# Side-chain changes in a minibinder for a PqqD family protein

The target is a bacterial protein of the PqqD family, or possibly one domain of it. The site considered here is made largely of β-strands, with neighbouring helices and loops, and it mixes hydrophobic, polar and charged residues.

Target sequence: MSTVYVARNPRVAARILDGEMMIMSGRDSTLFTLNRTATILWQWADGTTPLDRIVEQRICSEYNVEAAQALQDAEALARELASHEILEISDQPISEPAVLRGDRQ

Starting minibinder, 84 residues: SEIEKQENLPLSARRLLLLTFFIRDIYGDKDPDINKSLDDFYEKVKKEPDKKRTLKEALDEIFGDFPDLKEDFLKNYRIKIINQ

Folding the sequences together gives this model.
């Protein structure tokens, strides 16, 4: 499996309630519902933490699932969300650990 | 037939409450009369936290007195479940 990084699109509308969330894509006015596992993935999608690390540290630690299957499912989820411009996928980390979007670099 | 029937999708209480937030964001300022229907639905869902409703049932309850808004919502918005 290749290493991938995921980052939230800060311009989507999102609401969270009791560990689940709903997100509206600005692209096509689709409301997406995310279960708790998908919500965890979204919350940790900071662009600099590898996806396999998010899965191991935040998903597998709370659920009794095989890491390889969990990673495969997380990649599929991330690619689907990226196809709606809800997050980005990259083979490389986001450069600069800046907290702010639109950094001068 | 070939497309998933989103109207028959059962929604948990949590997702129903989230849906009310988005419907209010869309219509609540422009059509403020719907806010009472949203408040009533919100309270009904909270009283029955284990009851699931289909999307169709929820929209019928929320938009019952607002058929033009229901039509507008169904034409312009879709709901998709990710990683159920």
């Amino acid at each position: 499996m290749s290493t991938v990084y995921v980052a939230r699109n800060p311009r989507v509308a999102a609401r969270i309630l009791d560990g689940e969330m709903m997100i509206m894509s600005g692209r096509d006015s689709t409301l997406f519902t995310l279960n708790r596992t998908a919500t965890i993935l979204w919350q940790w999608a900071d662009g600099t933490t590898p996806l396999d690390r998010i899965v191991e540290q935040r998903i597998c630690s709370e659920y009794n699932v095989e890491a390889a299957q969990a990673l495969q499912d997380a990649e599929a989820l991330a690619r689907e969300l990226a196809s709606h411009e809800i997050l980005e996928i990259s083979d490389q980390p986001i450069s600069e650990p800046a907290v702010l979007r639109g950094d001068r670099q | 037939s070939e497309i998933e029937k989103q109207e028959n999708l059962p929604l948990s209480a949590r997702r129903l409450l989230l849906l009310t937030f988005f419907i209010r964001d869309i219509y609540g300022d422009k059509d403020p009369d719907i806010n009472k229907s949203l408040d009533d639905f919100y309270e009904k869902v909270k009283k029955e936290p284990d009851k699931k409703r289909t999307l169709k049932e929820a929209l019928d309850e929320i938009f019952g007195d607002f058929p033009d808004l229901k039509e507008d919502f169904l034409k312009n918005y879709r709901i998709k479940i990710i990683n159920q």

All structures and effects on binding described here are computational predictions, not laboratory measurements. Each design is made from, and compared with, the best so far, called the parent, and its changes are carried forward only where stated. The starting design has no reliable placement on the target, so its contacts cannot be assigned.

## 1. L18V+D25Y

In the binder's second helix, L18 shrinks to valine and the acidic D25 becomes tyrosine. The design is inferior by the score. Its placement remains uncertain, leaving no contacts to explain why.

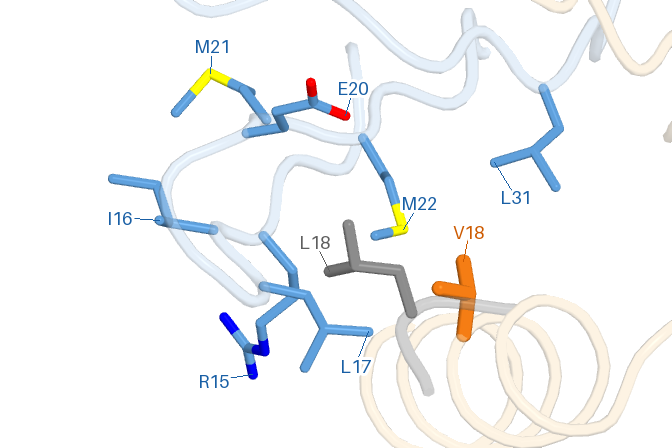
L18V, with the old side chain in gray, the new in orange, and target residues including L17, M21 and M22 in blue. Throughout, dashed lines are the polar contacts of just the one model drawn; only those that persist from model to model count as bonds in the text.

## 2. D25Q+F73Y

Binder D25 becomes a neutral amide, while F73 in the fifth helix gains a hydroxyl. By the score this pair is inferior, and the binder still finds no dependable position.

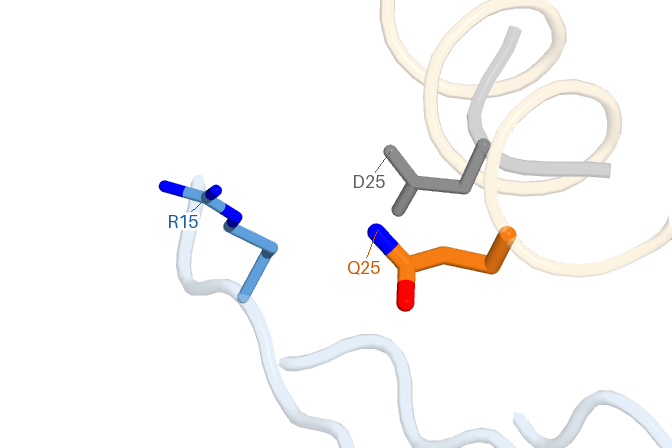
D25Q beside target R15.

## 3. L17G+R78F

Binder L17 in the second helix becomes glycine, and R78 in the strand becomes phenylalanine. The result is inferior by the score, with no settled pose. Glycine may weaken the helix, but its effect is not isolated.

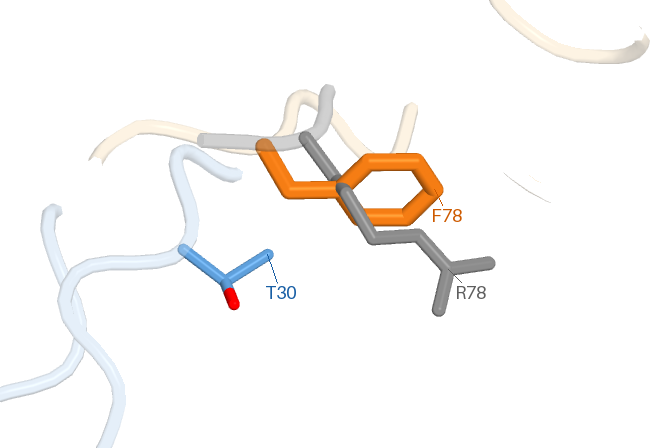
R78F beside target T30.

## 4. L19V+I82L

Two aliphatic binder residues change shape, L19 in the second helix and I82 in the strand. The score rates the design inferior, and the complex is too uncertain to interpret.

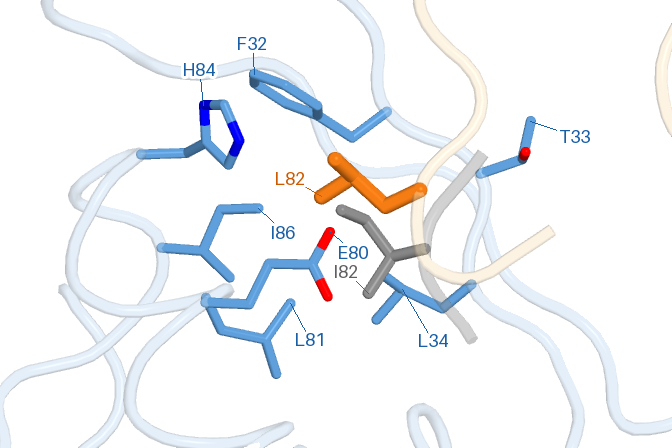
I82L with target F32, L34, E80 and L81.

## 5. R15S+L19E

The binder's second helix loses a positive charge at position 15 and gains a negative one at 19. This design is inferior by the score and yields no trustworthy contacts.

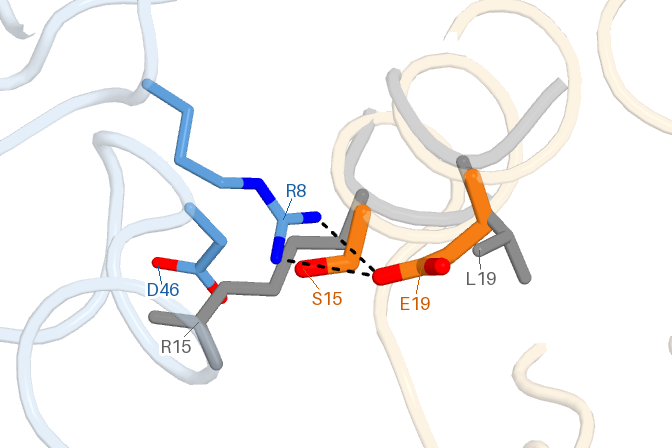
R15S+L19E with target R8 and D46, the old binder overlaid on the new pose.

## 6. R15Y+L19K

The same binder positions now take tyrosine and lysine, moving the positive charge one turn along the helix. The combination proves inferior by the score, and its placement is unresolved.

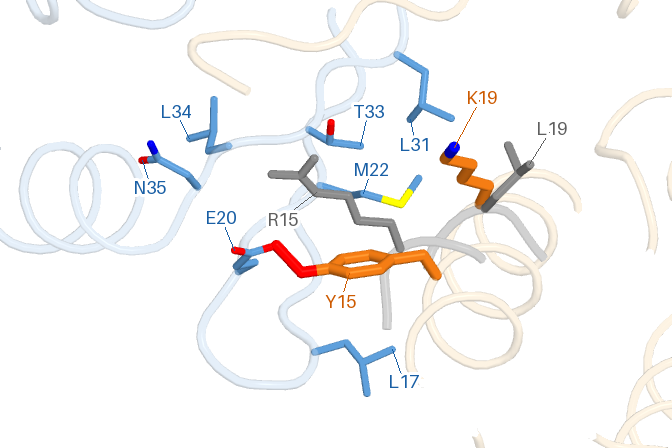
R15Y+L19K with target E20, M22, L31 and T33.

## 7. R15Q

Binder R15, which has no assignable contacts, becomes the shorter, neutral glutamine. The design is superior by the score and becomes the parent.

A defined complex emerges, with Q15 resting against target T33. The binder's second helix covers the target's strands, and its own strand pairs with the backbone of target S29, L31 and T33. Glutamine plausibly fits where a long, charged arginine does not. The earlier replacements of R15 also put a charge at position 19, so they cannot show whether glutamine specifically is needed.

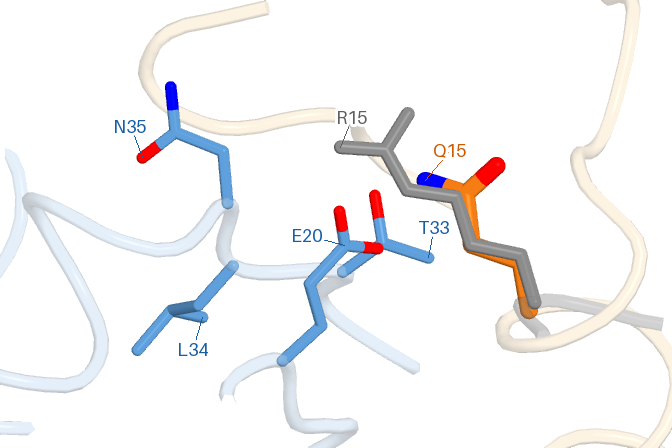
R15Q with target E20, T33, L34 and N35.

## 8. I81T

Binder I81, a strand residue that only grazes target T33, becomes threonine. The design is about equal by the score, and the parent stays. T81 forms a hydrogen bond with T33, while binder K80 loses contact with target H84. The new bond may do little more than replace bonds to water.

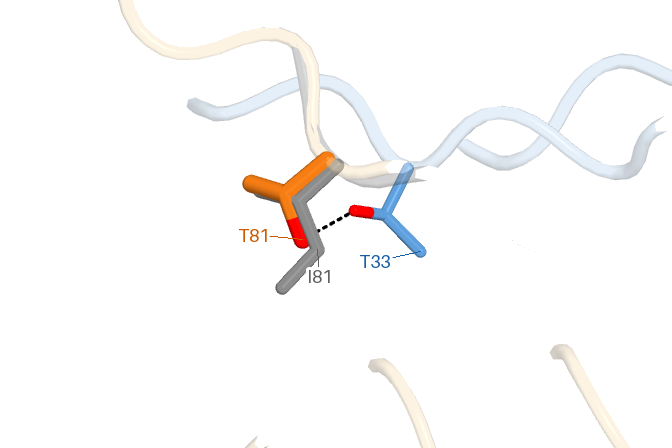
I81T beside target T33.

## 9. R78H+K80E

Binder R78 hydrogen-bonds to the backbone of target D28 and pairs with S29 and L31. Binder K80 continues the pairing with target L31 and T33 and lies against F32 and H84. With histidine and glutamate in their places, the design is inferior by the score and loses its defined pose. Repulsion between the new glutamate and target E80 is one possibility, though either change could be responsible.

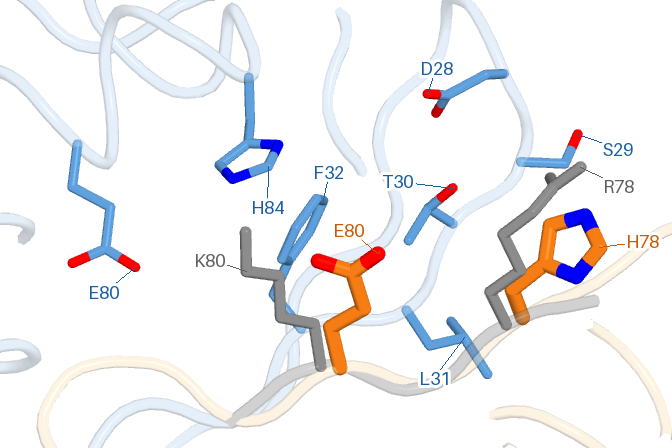
R78H+K80E with target D28, T30, F32, E80 and H84.

## 10. K80R

Arginine preserves the charge of binder K80, which touches target F32 and H84. By the score, the design is comparable to the parent. Backbone pairing and the F32 contact persist, but the H84 contact disappears and binder N83 lets go of target N35, suggesting that these outer contacts matter little.

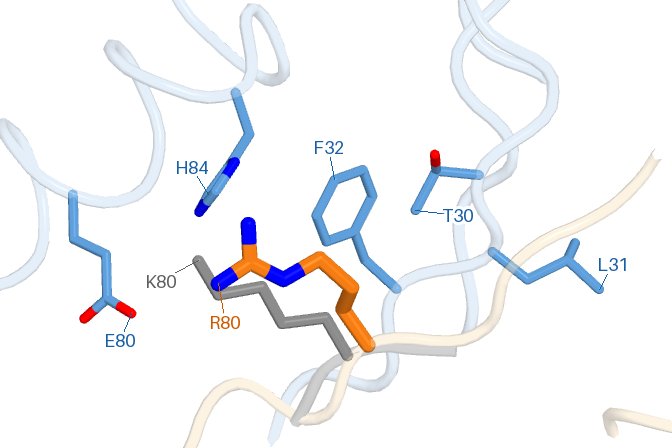
K80R with target L31, F32 and H84.

## 11. R78W+K80Q

Binder R78 and K80, both paired with the target's strand, become tryptophan and glutamine. The design is far inferior by the score and can no longer be placed reliably. The bulky indole or the loss of both charges might disturb the pairing.

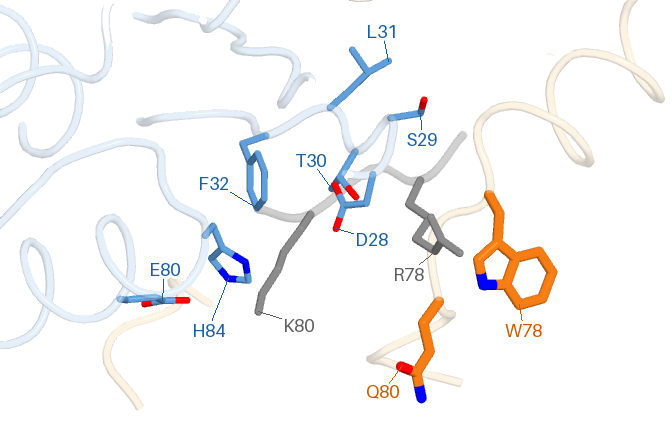
R78W+K80Q overlaid on the parent's pose, with target D28, T30, F32 and H84.

## 12. N83K

Binder N83, in the terminal loop, hydrogen-bonds to target N35 and touches L77. Lysine in its place leaves the design about level by the score. K83 makes no lasting target contact, so the asparagine's interactions appear dispensable.

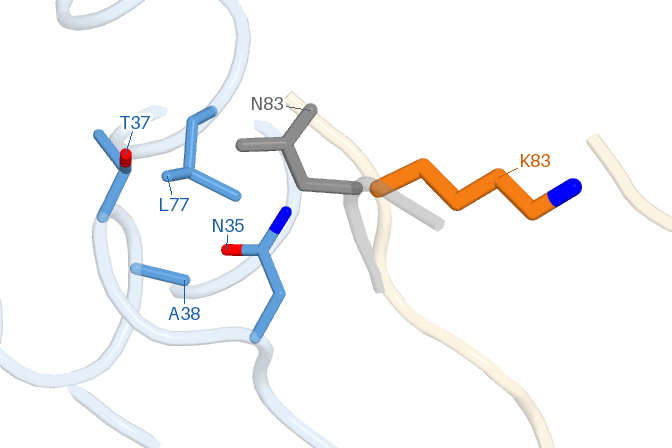
N83K with target N35, T37, A38 and L77.

## 13. L18N

Binder L18, nestled among target R15, I16, L17, M21 and M22, becomes asparagine. This single change is inferior by the score, and the pose becomes uncertain. The patch is mostly nonpolar, so an amide probably pays for shedding water without matching leucine's packing.

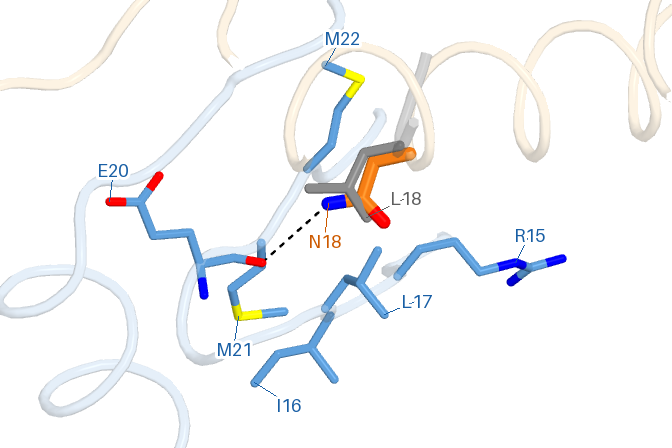
L18N with target R15, I16, L17, M21 and M22.

## 14. N8R+D25E

Binder N8, in the first helix and without steady target contact, becomes arginine. Binder D25, which forms a salt bridge with target R15, lengthens to glutamate. The pair is superior by the score, and both changes are carried forward.

Neither new residue contacts the target consistently, and the salt bridge is gone, so the contacts do not explain the gain. Both favor helices more than the residues they replace, which could steady the binder's fold.

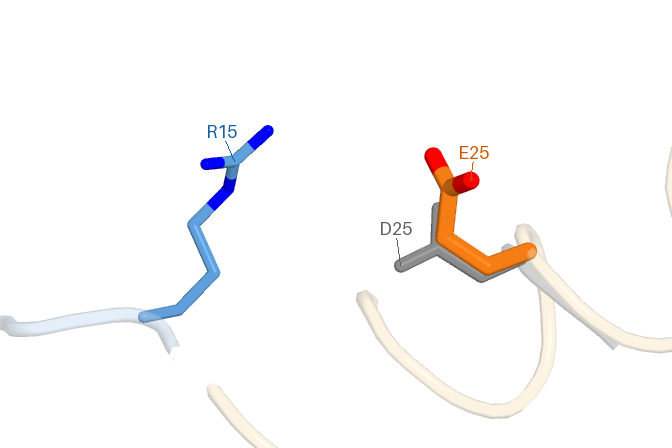
D25E beside target R15.

## 15. L18W+I82L

Binder L18, on the patch around target M21 and M22, becomes tryptophan. Binder I82, which pairs with target T33 and sits among F32, L34, E80 and L81, becomes leucine. By the score the result is far inferior, with no dependable pose. Both replacements are hydrophobic, so size or branching probably matters at one or both sites.

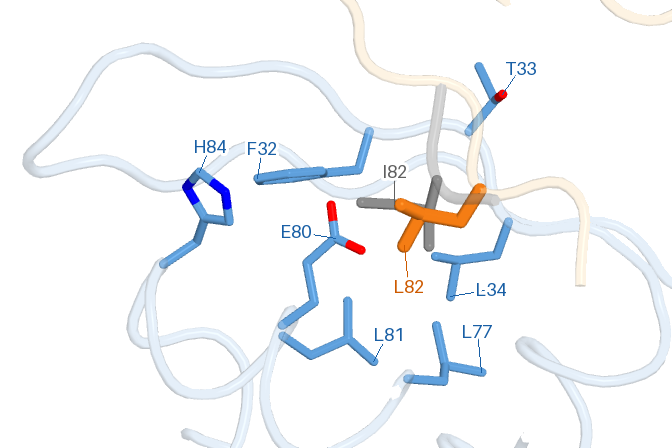
I82L with target F32, T33, L34, E80 and L81.

## 16. F22V+N83H

Binder F22, which spans target A13, A14, R15, M22, M24 and L31, becomes valine. Binder N83, hydrogen-bonded to target N35, becomes histidine. The design is far inferior by the score, and its placement is lost. Since position 83 tolerated lysine, removal of the broad aromatic ring is the likelier cause, although it is not tested alone.

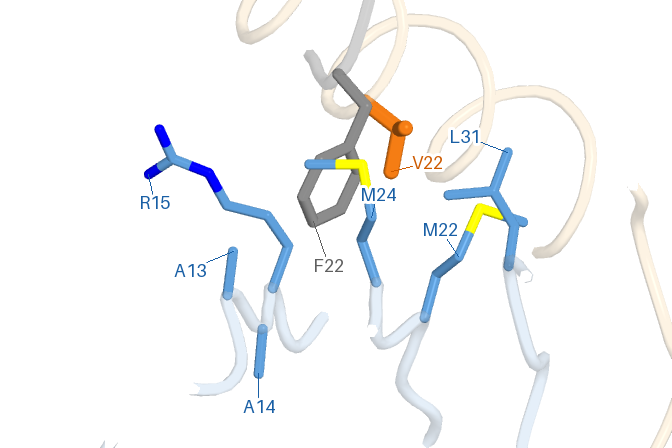
F22V with target A13, A14, R15, M22, M24 and L31.

## 17. G64P+K80I

Binder G64, a loop residue with no stable target contact, becomes proline. Binder K80, lying against target T30, F32 and H84, becomes isoleucine. This design is far superior by the score and becomes the parent.

I80 keeps the backbone pairing and the contacts with target T30 and F32, though not H84, and binder R14 gains a contact with target L17. A β-branched, nonpolar residue suits both a strand and an aromatic neighbour, perhaps better than the long polar residues tried here. Proline may also stiffen the loop, and the two contributions cannot be separated.

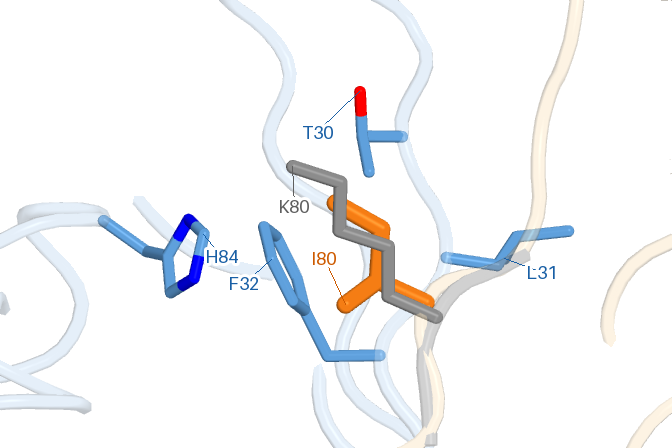
K80I with target T30, L31, F32 and H84.

## 18. R78K+I79F

Binder R78, paired with target S29 and L31 and touching T30, becomes lysine. Binder I79, resting on target L31, becomes phenylalanine. The score rates the design far inferior. K78 preserves the arginine's contacts, and F79 reaches target M22 and T33 as well as L31. No lost contact explains the decline, though the larger ring may crowd the interface.

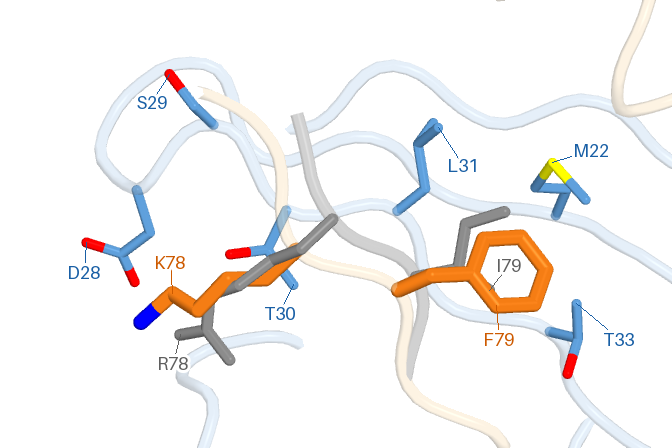
R78K+I79F with target M22, S29, T30, L31 and T33.

## 19. R14K+L17F

Binder R14, which forms a salt bridge with target D18 and touches L17 and E20, becomes lysine. Binder L17, also against target L17, becomes phenylalanine. The outcome is far inferior by the score.

K14 keeps the salt bridge and adds a hydrogen bond to the backbone of target D18, but leaves target L17, which F17 still touches. Binder N83 also loses target N35. Altered packing around target L17 may shift the binder, but neither change is isolated.

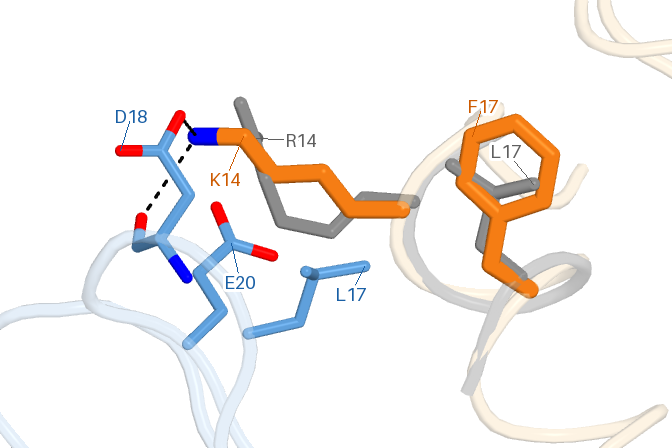
R14K+L17F with target L17, D18 and E20.

## The best design and what the target favors

The best design is design 17, which carries N8R+R15Q+D25E+G64P+K80I. It is far superior to the start by the score, and its interface is confidently predicted.

Final sequence: SEIEKQERLPLSARQLLLLTFFIREIYGDKDPDINKSLDDFYEKVKKEPDKKRTLKEALDEIFPDFPDLKEDFLKNYRIIIINQ

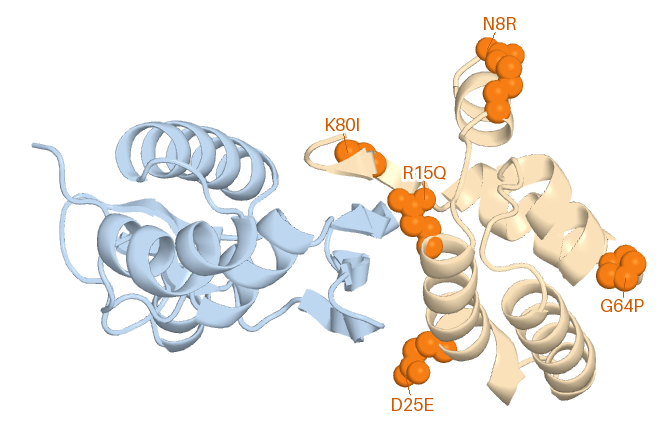
The final complex, with the target in pale blue, the binder in pale orange and side chains that differ from the start as orange spheres.

The predictions favor a binder that combines strand pairing with a largely hydrophobic helix face. Binder positions 78, 80 and 82 bond to the backbone of target S29, L31 and T33. The preferred strand has arginine at 78 and isoleucines at 79, 80 and 82, which together cover target T30, L31, F32, L34 and L81.

On the helix, the predictions favor leucine at 18 against target L17, M21 and M22, an aromatic ring at 22 reaching target M24 and L31, and neutral glutamine at 15 beside target T33. Binder R14 supplies a positive charge for target D18, while binder L17, F21, I26, F73 and Y77 extend the packing.

The predictions argue against arginine at binder position 15 and a polar residue such as asparagine at 18. Paired changes suggest, less firmly, avoiding bulky rings at 18 and 79, a small residue at 22, and replacement of R14, L17, R78 or I82. Polar contacts from positions 25, 81 and 83 appear optional, so well-fitted packing seems to matter more to predicted binding than additional hydrogen bonds.